Engineer: One small alanine on a target helix has several nanobody side chains gathered around it. The target is a dinitrogenase iron-molybdenum cofactor biosynthesis protein from Synergistota.

Target sequence: MKIAIASEGQTLESPVAERFGRCPFFLIVEEEGTLLEAISNDATKASHGAGGMAVQTIAAHGVSALIAPRLGPNATMALKASGIRAFESSGQSCKEALEDFKKGSLKEIPLN

Starting nanobody: EVQLVESGGGLVQAGGSLRLSCVASGIILSLSLNAWYRQPPGNERDWVATIVKSVTRYADSVKGRFTVSRDNAKNTLYLQMNSLEPEDTATYYCWDLLGDIWGQGTLVTVSS

Predicted starting complex, target first:
Amino acid sequence: MKIAIASEGQTLESPVAERFGRCPFFLIVEEEGTLLEAISNDATKASHGAGGMAVQTIAAHGVSALIAPRLGPNATMALKASGIRAFESSGQSCKEALEDFKKGSLKEIPLN
Amino acid sequence: EVQLVESGGGLVQAGGSLRLSCVASGIILSLSLNAWYRQPPGNERDWVATIVKSVTRYADSVKGRFTVSRDNAKNTLYLQMNSLEPEDTATYYCWDLLGDIWGQGTLVTVSS
């Protein structure tokens, strides 16, 4: 199972990003904790539609789950269309967020 | 002029097959996440299938019976629908994420 984490930096020690659509990086991790890739988020440069572009990026990497802060409506719709479940995290490292995800401690964001 | 046009709907017997097409003009489908939705009579619009790059995903209700694909040279999105059931009766819409545009819909009626 591959998971995307919205990140301020390129490592698991980086903070979870404060904003989903324009976060600098997505960390692609396996559920057991292996960091597969840190990808730059091209949506940071978009004049509009950043949330949808960000979802398109992670969906193309075949992830099943996203750890991110609050989501906008375009991101929500795109995640539902991608079959990606979203889990809320902020104010902690990506590593801590991943550990909380594995424990089932993160609140799932509704995609209605 | 940006436009998505669905075709291929019609009346079909249960157990039968149909192939829907969605031709895009004014946008390039392969640069975006594309999806099929359906709206059963008197109900909300439901997600059916998604394609982005080479990744495909399906709603549980259609998995194994429906296949989404894209012909990039023809700028056309397809939905192959097999083993159709009366519950598949709906208006089917294609959607392009980055263009944030829907087609007009094509009606599929599955008779028992």

Analyst: That is the target's Ala81, met by the binder's Tyr37, Trp47, Thr50 and Trp95. Numbering is sequential along each chain, not by an antibody scheme. All structures and binding outcomes here are computed, not measured.

Engineer: Which binds more tightly, the starting design or the variant with Ala35 to Asp in CDR1?

Analyst: The starting design, by a wide predicted margin. Ala35 only grazes the target's Ala81, and with Asp no reliable complex emerges. A charge is probably costly in that nonpolar spot.

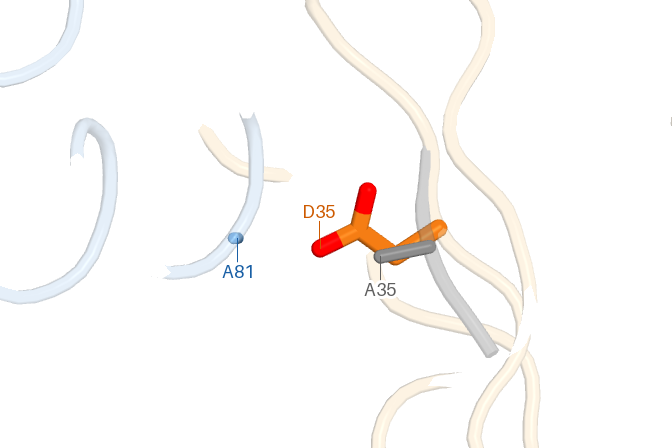
Ala35 to Asp near Ala81, with the old side chain gray, the new one orange and the target blue. Dashes in these pictures mark polar contacts in a single prediction; only those that persist from model to model count as bonds in the text.

Engineer: Is binding lower or higher after Asn34 to Gln in CDR1 and Leu98 to Gln in CDR3?

Analyst: Essentially the same, as modelled, so neither is kept. Position 34 makes no lasting contact either way. Position 98 trades packing against the target's Met53 and Gln56 for a hydrogen bond to Gln56, while the binder's Leu33 loses one.

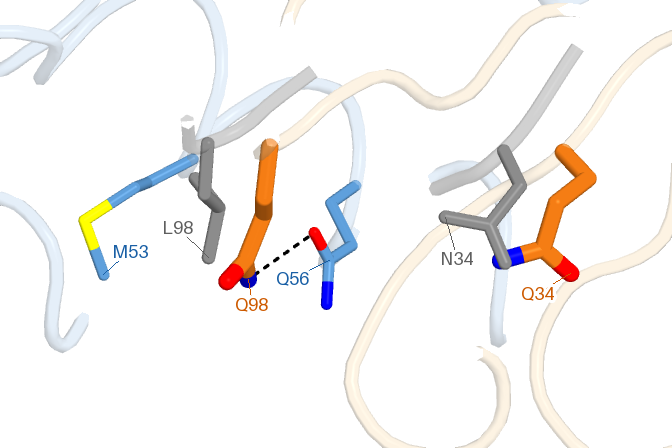
Leu98 to Gln and Asn34 to Gln, with target Met53 and Gln56.

Engineer: What is the net effect of Thr50 to Val in CDR2 with Trp95 to Ile in CDR3?

Analyst: A large predicted loss, with no dependable pose. Val lacks the hydroxyl that bonds to the target's Ala81 backbone, and Ile offers less surface to its Met77 and Ala81. Either could be responsible.

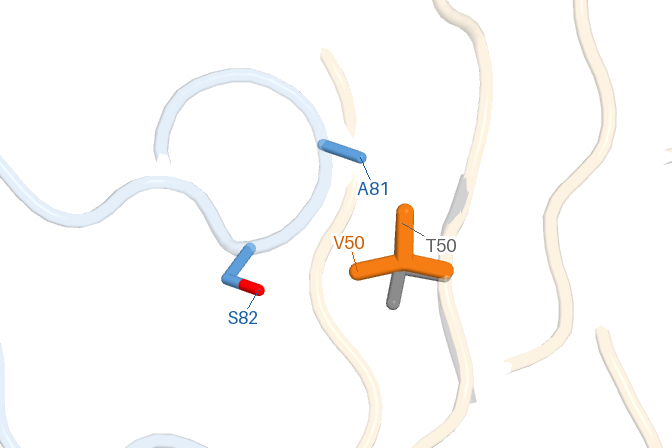
Thr50 to Val, overlaid on the earlier pose beside target Ala81 and Ser82.

Engineer: Would Thr50 to Met with Leu98 to His be worth keeping?

Analyst: Yes, predicted binding improves greatly, and this becomes the working design. Met50 gives up the hydrogen bond and lies against the target's Ala81 and Ser82, while the binder's Leu33 also reaches Ala81. His98 makes no consistent contact. Better nonpolar packing is a plausible reason, though the substitutions are not separated.

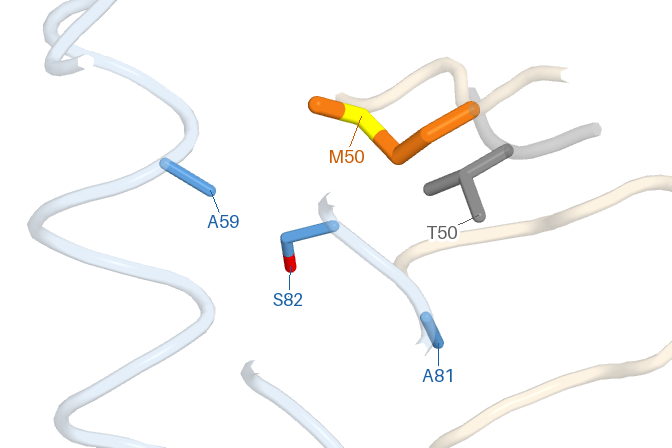
Thr50 to Met beside target Ala59, Ala81 and Ser82.

Engineer: Is the variant with Ser32 to Gly in CDR1 and Arg57 to Lys in CDR2 a weaker or stronger partner?

Analyst: Much weaker, the prediction says. Position 32 only brushes the target's Gln56 either way. Arg57 bonds to the backbone of the target's Ser82 and Gly83, whereas Lys shifts to its Val63 and Ser64. Gly might also loosen CDR1.

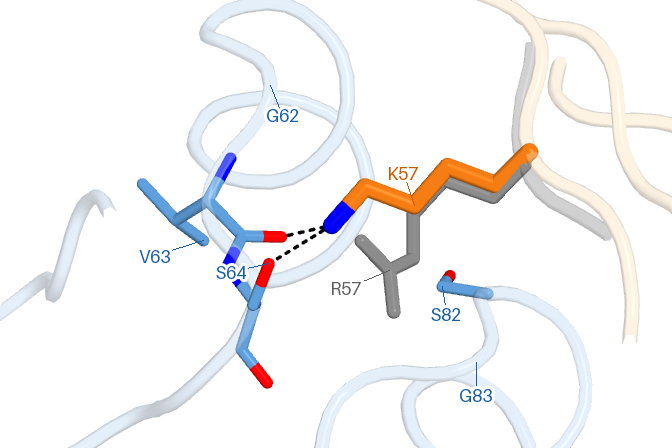
Arg57 to Lys among target Gly62, Val63, Ser64, Ser82 and Gly83.

Engineer: Does binding go down with Arg57 to Lys alone?

Analyst: Yes, it is predicted to fall, though less steeply. Lys bonds only to the target's Val63 backbone. Arginine's broad guanidinium group can bridge neighboring carbonyls, which may explain why preserving the charge is not enough.

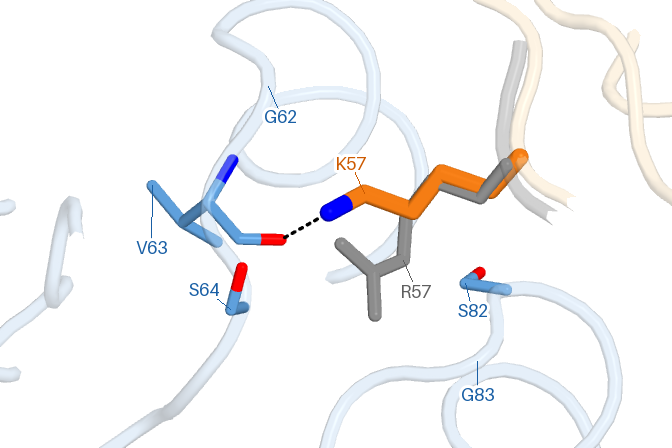
Arg57 to Lys alone, with target Val63, Ser64, Ser82 and Gly83.

Engineer: Which binds more tightly, the working design or the variant with Leu33 to His in CDR1?

Analyst: The working design, by far, in the prediction. Leu33 nestles against the target's Gln56 and Ala81, and His yields no convincing complex. A rigid, polar ring may fit poorly there.

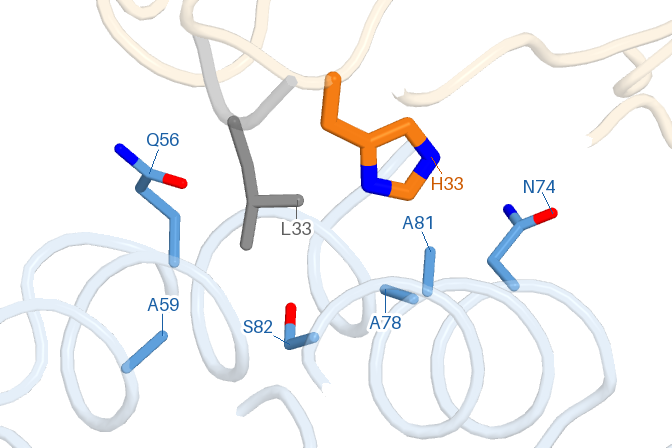
Leu33 to His near target Gln56, Ala78 and Ala81.

Engineer: Is binding lower or higher after Val55 to Met and Arg57 to Tyr, both in CDR2?

Analyst: Far lower, as computed, with no settled pose. Val55 rests on the target's Ala60, where Met may be too long, and Tyr cannot reproduce arginine's bonding. Their shares of the loss are unknown.

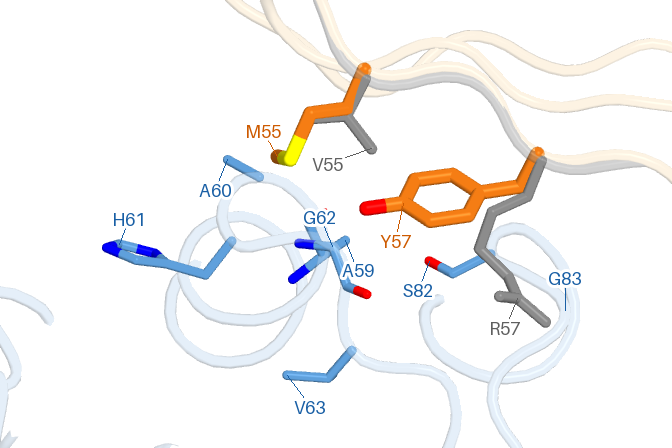
Arg57 to Tyr and Val55 to Met, overlaid on the earlier pose near target Ala60, Ser82 and Gly83.

Engineer: What is the net effect of Leu33 to Phe?

Analyst: A large predicted loss, again without a trustworthy pose. Phe is nonpolar yet fares like His, so the space by the target's Gln56 and Ala81 seems to favor leucine's shape over a ring.

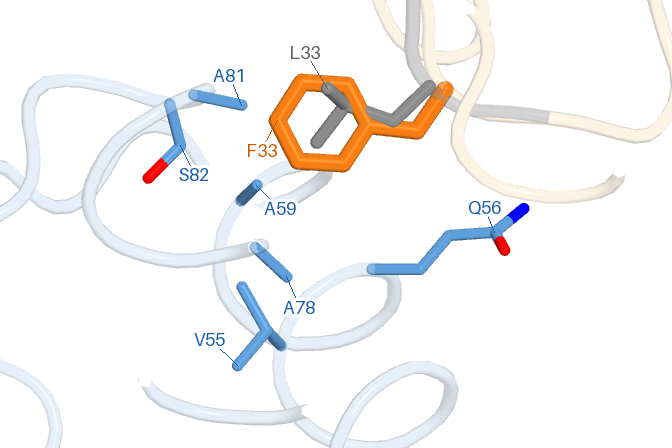
Leu33 to Phe near target Gln56, Ala59 and Ala81.

Engineer: Would Ala35 to Ile with Arg57 to Lys be worth keeping?

Analyst: No, predicted binding declines sharply, and no clear pose remains. Ala35 sits against the target's Ala81 in the working design. Lys57 alone still gives a pose, so Ile probably adds crowding, as Asp may have.

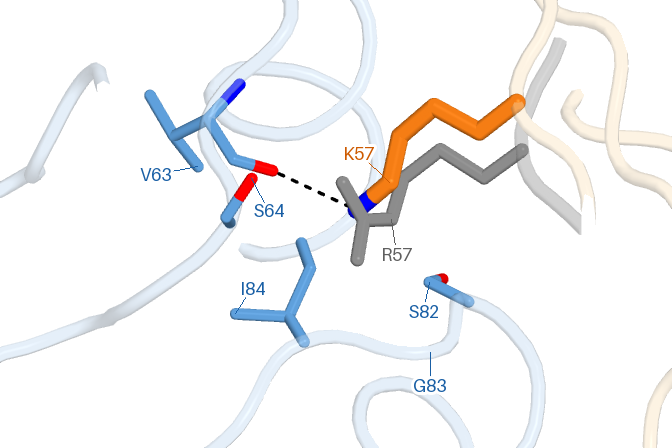
Arg57 to Lys near target Val63, Ser64, Ser82 and Gly83.

Engineer: Is the variant with Met50 back to Thr, plus Arg57 to Lys, weaker or stronger?

Analyst: Much weaker, as modelled. Thr regains its bond to the target's Ala81 backbone, but the binder's Leu33 loses Ala81, and Lys again abandons the target's Ser82 and Gly83. The loss exceeds that of Lys alone, suggesting Met50 matters.

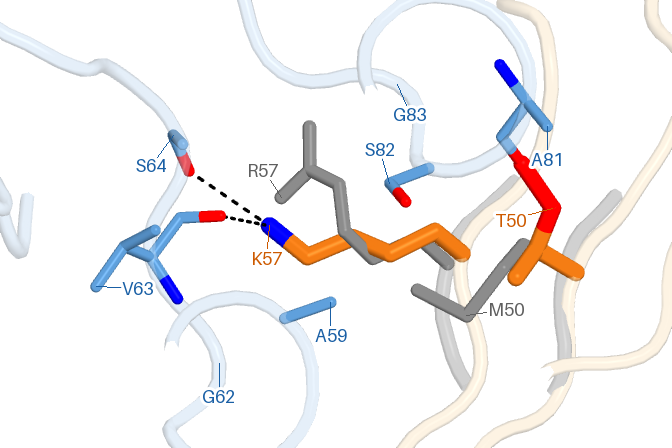
Arg57 to Lys and Met50 to Thr, with target Val63, Ser64, Ala81 and Ser82.

Engineer: Does binding go down after Leu97 to Glu in CDR3?

Analyst: Yes, steeply in the prediction, with no credible pose. Leu97 covers the target's Gly52 and Ala78, and neither can compensate for a buried carboxylate.

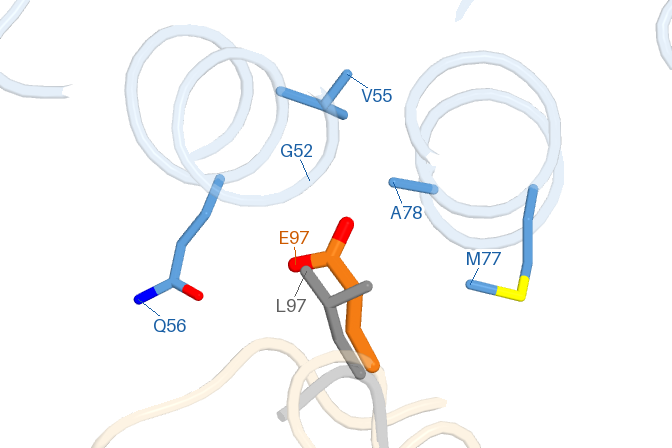
Leu97 to Glu, overlaid on the earlier pose near target Gly52 and Ala78.

Engineer: Which binds more tightly, the working design or the variant with Val52 to Arg in CDR2?

Analyst: The working design is predicted far ahead. Val52 fits against the target's Gln56, Ala59 and Ala60, while Arg gives no reliable arrangement. It is probably too long and too charged for that helix face.

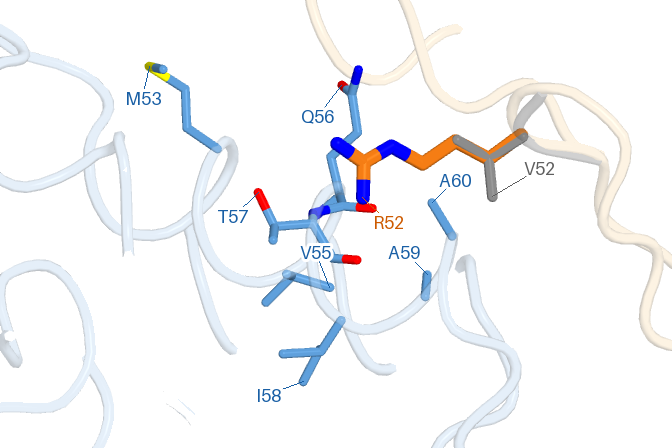
Val52 to Arg, overlaid on the earlier pose near target Gln56, Ala59 and Ala60.

Engineer: Is binding lower or higher after Lys53 to Glu in CDR2?

Analyst: Higher, as predicted, and Glu53 joins the working design. Lys hardly reaches the target's Ala60, whereas Glu settles against it. No salt bridge appears, so the contacts do not show whether the reversed charge helps.

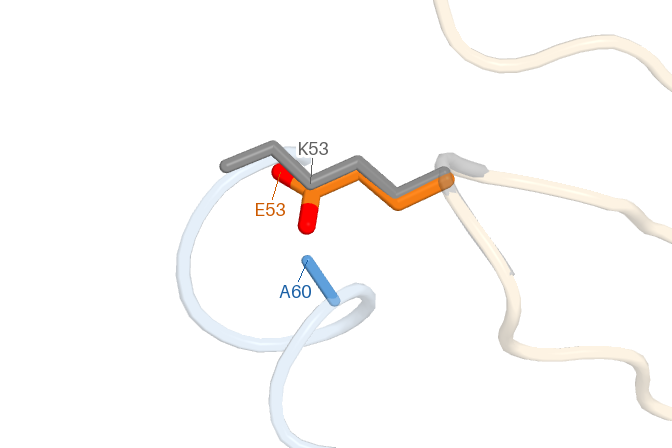
Lys53 to Glu beside target Ala60.

Engineer: What is the net effect of Leu31 to Thr in CDR1 with Met50 to Thr?

Analyst: A large computed loss. Position 31 keeps its backbone hydrogen bond to the target's Gln56. Thr50 bonds to the target's Ala81, but the binder's Leu33 again loses Ala81 and its Val52 loses Gln56. That repetition points toward position 50 without clearing Thr31.

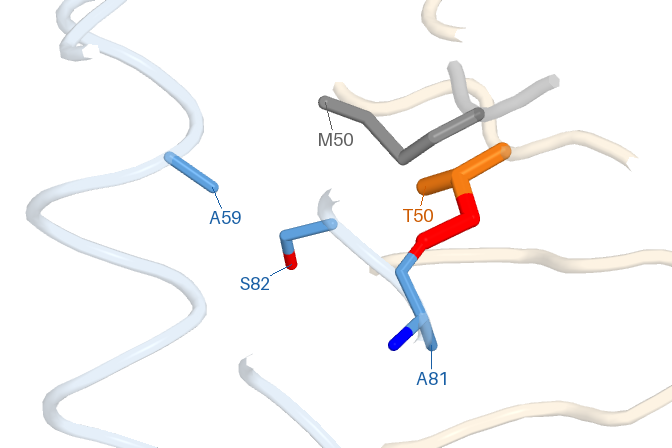
Met50 to Thr beside target Ala59, Ala81 and Ser82.

Engineer: Would Trp95 to Phe with Asp100 to Val, both in CDR3, be worth keeping?

Analyst: Yes, predicted binding improves, and both are kept. Phe still covers the target's Met77 and Ala81, and Val, like Asp, touches Met77. A nonpolar neighbor may suit methionine better, but neither substitution is isolated, and some contacts elsewhere disappear.

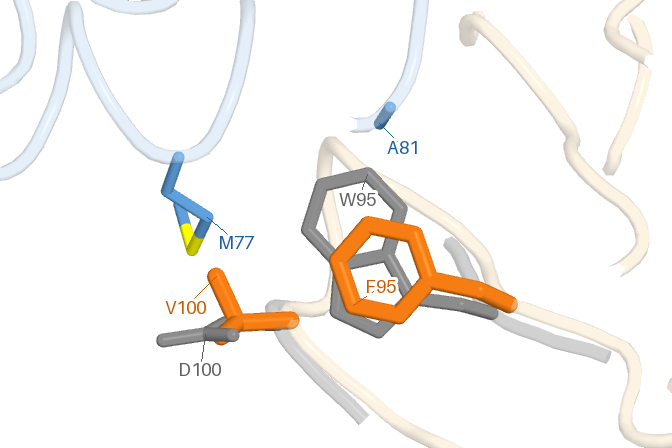
Trp95 to Phe and Asp100 to Val, with target Met77 and Ala81.

Engineer: Which design is best overall?

Analyst: That one, carrying Met50, Glu53, Phe95, His98 and Val100. Its modelled interface is confident, and its predicted binding is far better than the starting design's.

Final sequence: EVQLVESGGGLVQAGGSLRLSCVASGIILSLSLNAWYRQPPGNERDWVAMIVESVTRYADSVKGRFTVSRDNAKNTLYLQMNSLEPEDTATYYCFDLHGVIWGQGTLVTVSS

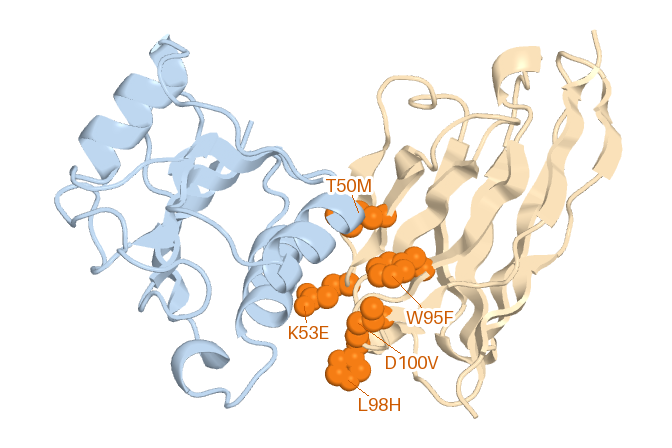
The final complex, target pale blue and binder pale orange, with side chains that differ from the start as orange spheres.

Engineer: What does this target want from a binder?

Analyst: The predictions favor close, mostly nonpolar packing against its helices. Around the target's Ala81 and Ser82, that means Leu33, a small Ala35 and Met50, alongside the framework's Tyr37 and Trp47, which bond to the Ala81 backbone. Its Met77 and Ala78 take an aromatic at 95, Leu97 and Val100. Its Ala59 and Ala60 suit the compact Val52, with Val55 and Glu53 resting on Ala60.

The other polar anchors are the binder's backbone at 31, bonding to the target's Gln56, and Arg57, bonding to its Ser82 and Gly83 backbone. The predictions argue against charges at 35, 52 or 97, rings at 33, Lys at 57 and, less certainly, bulk at 35 or Thr at 50.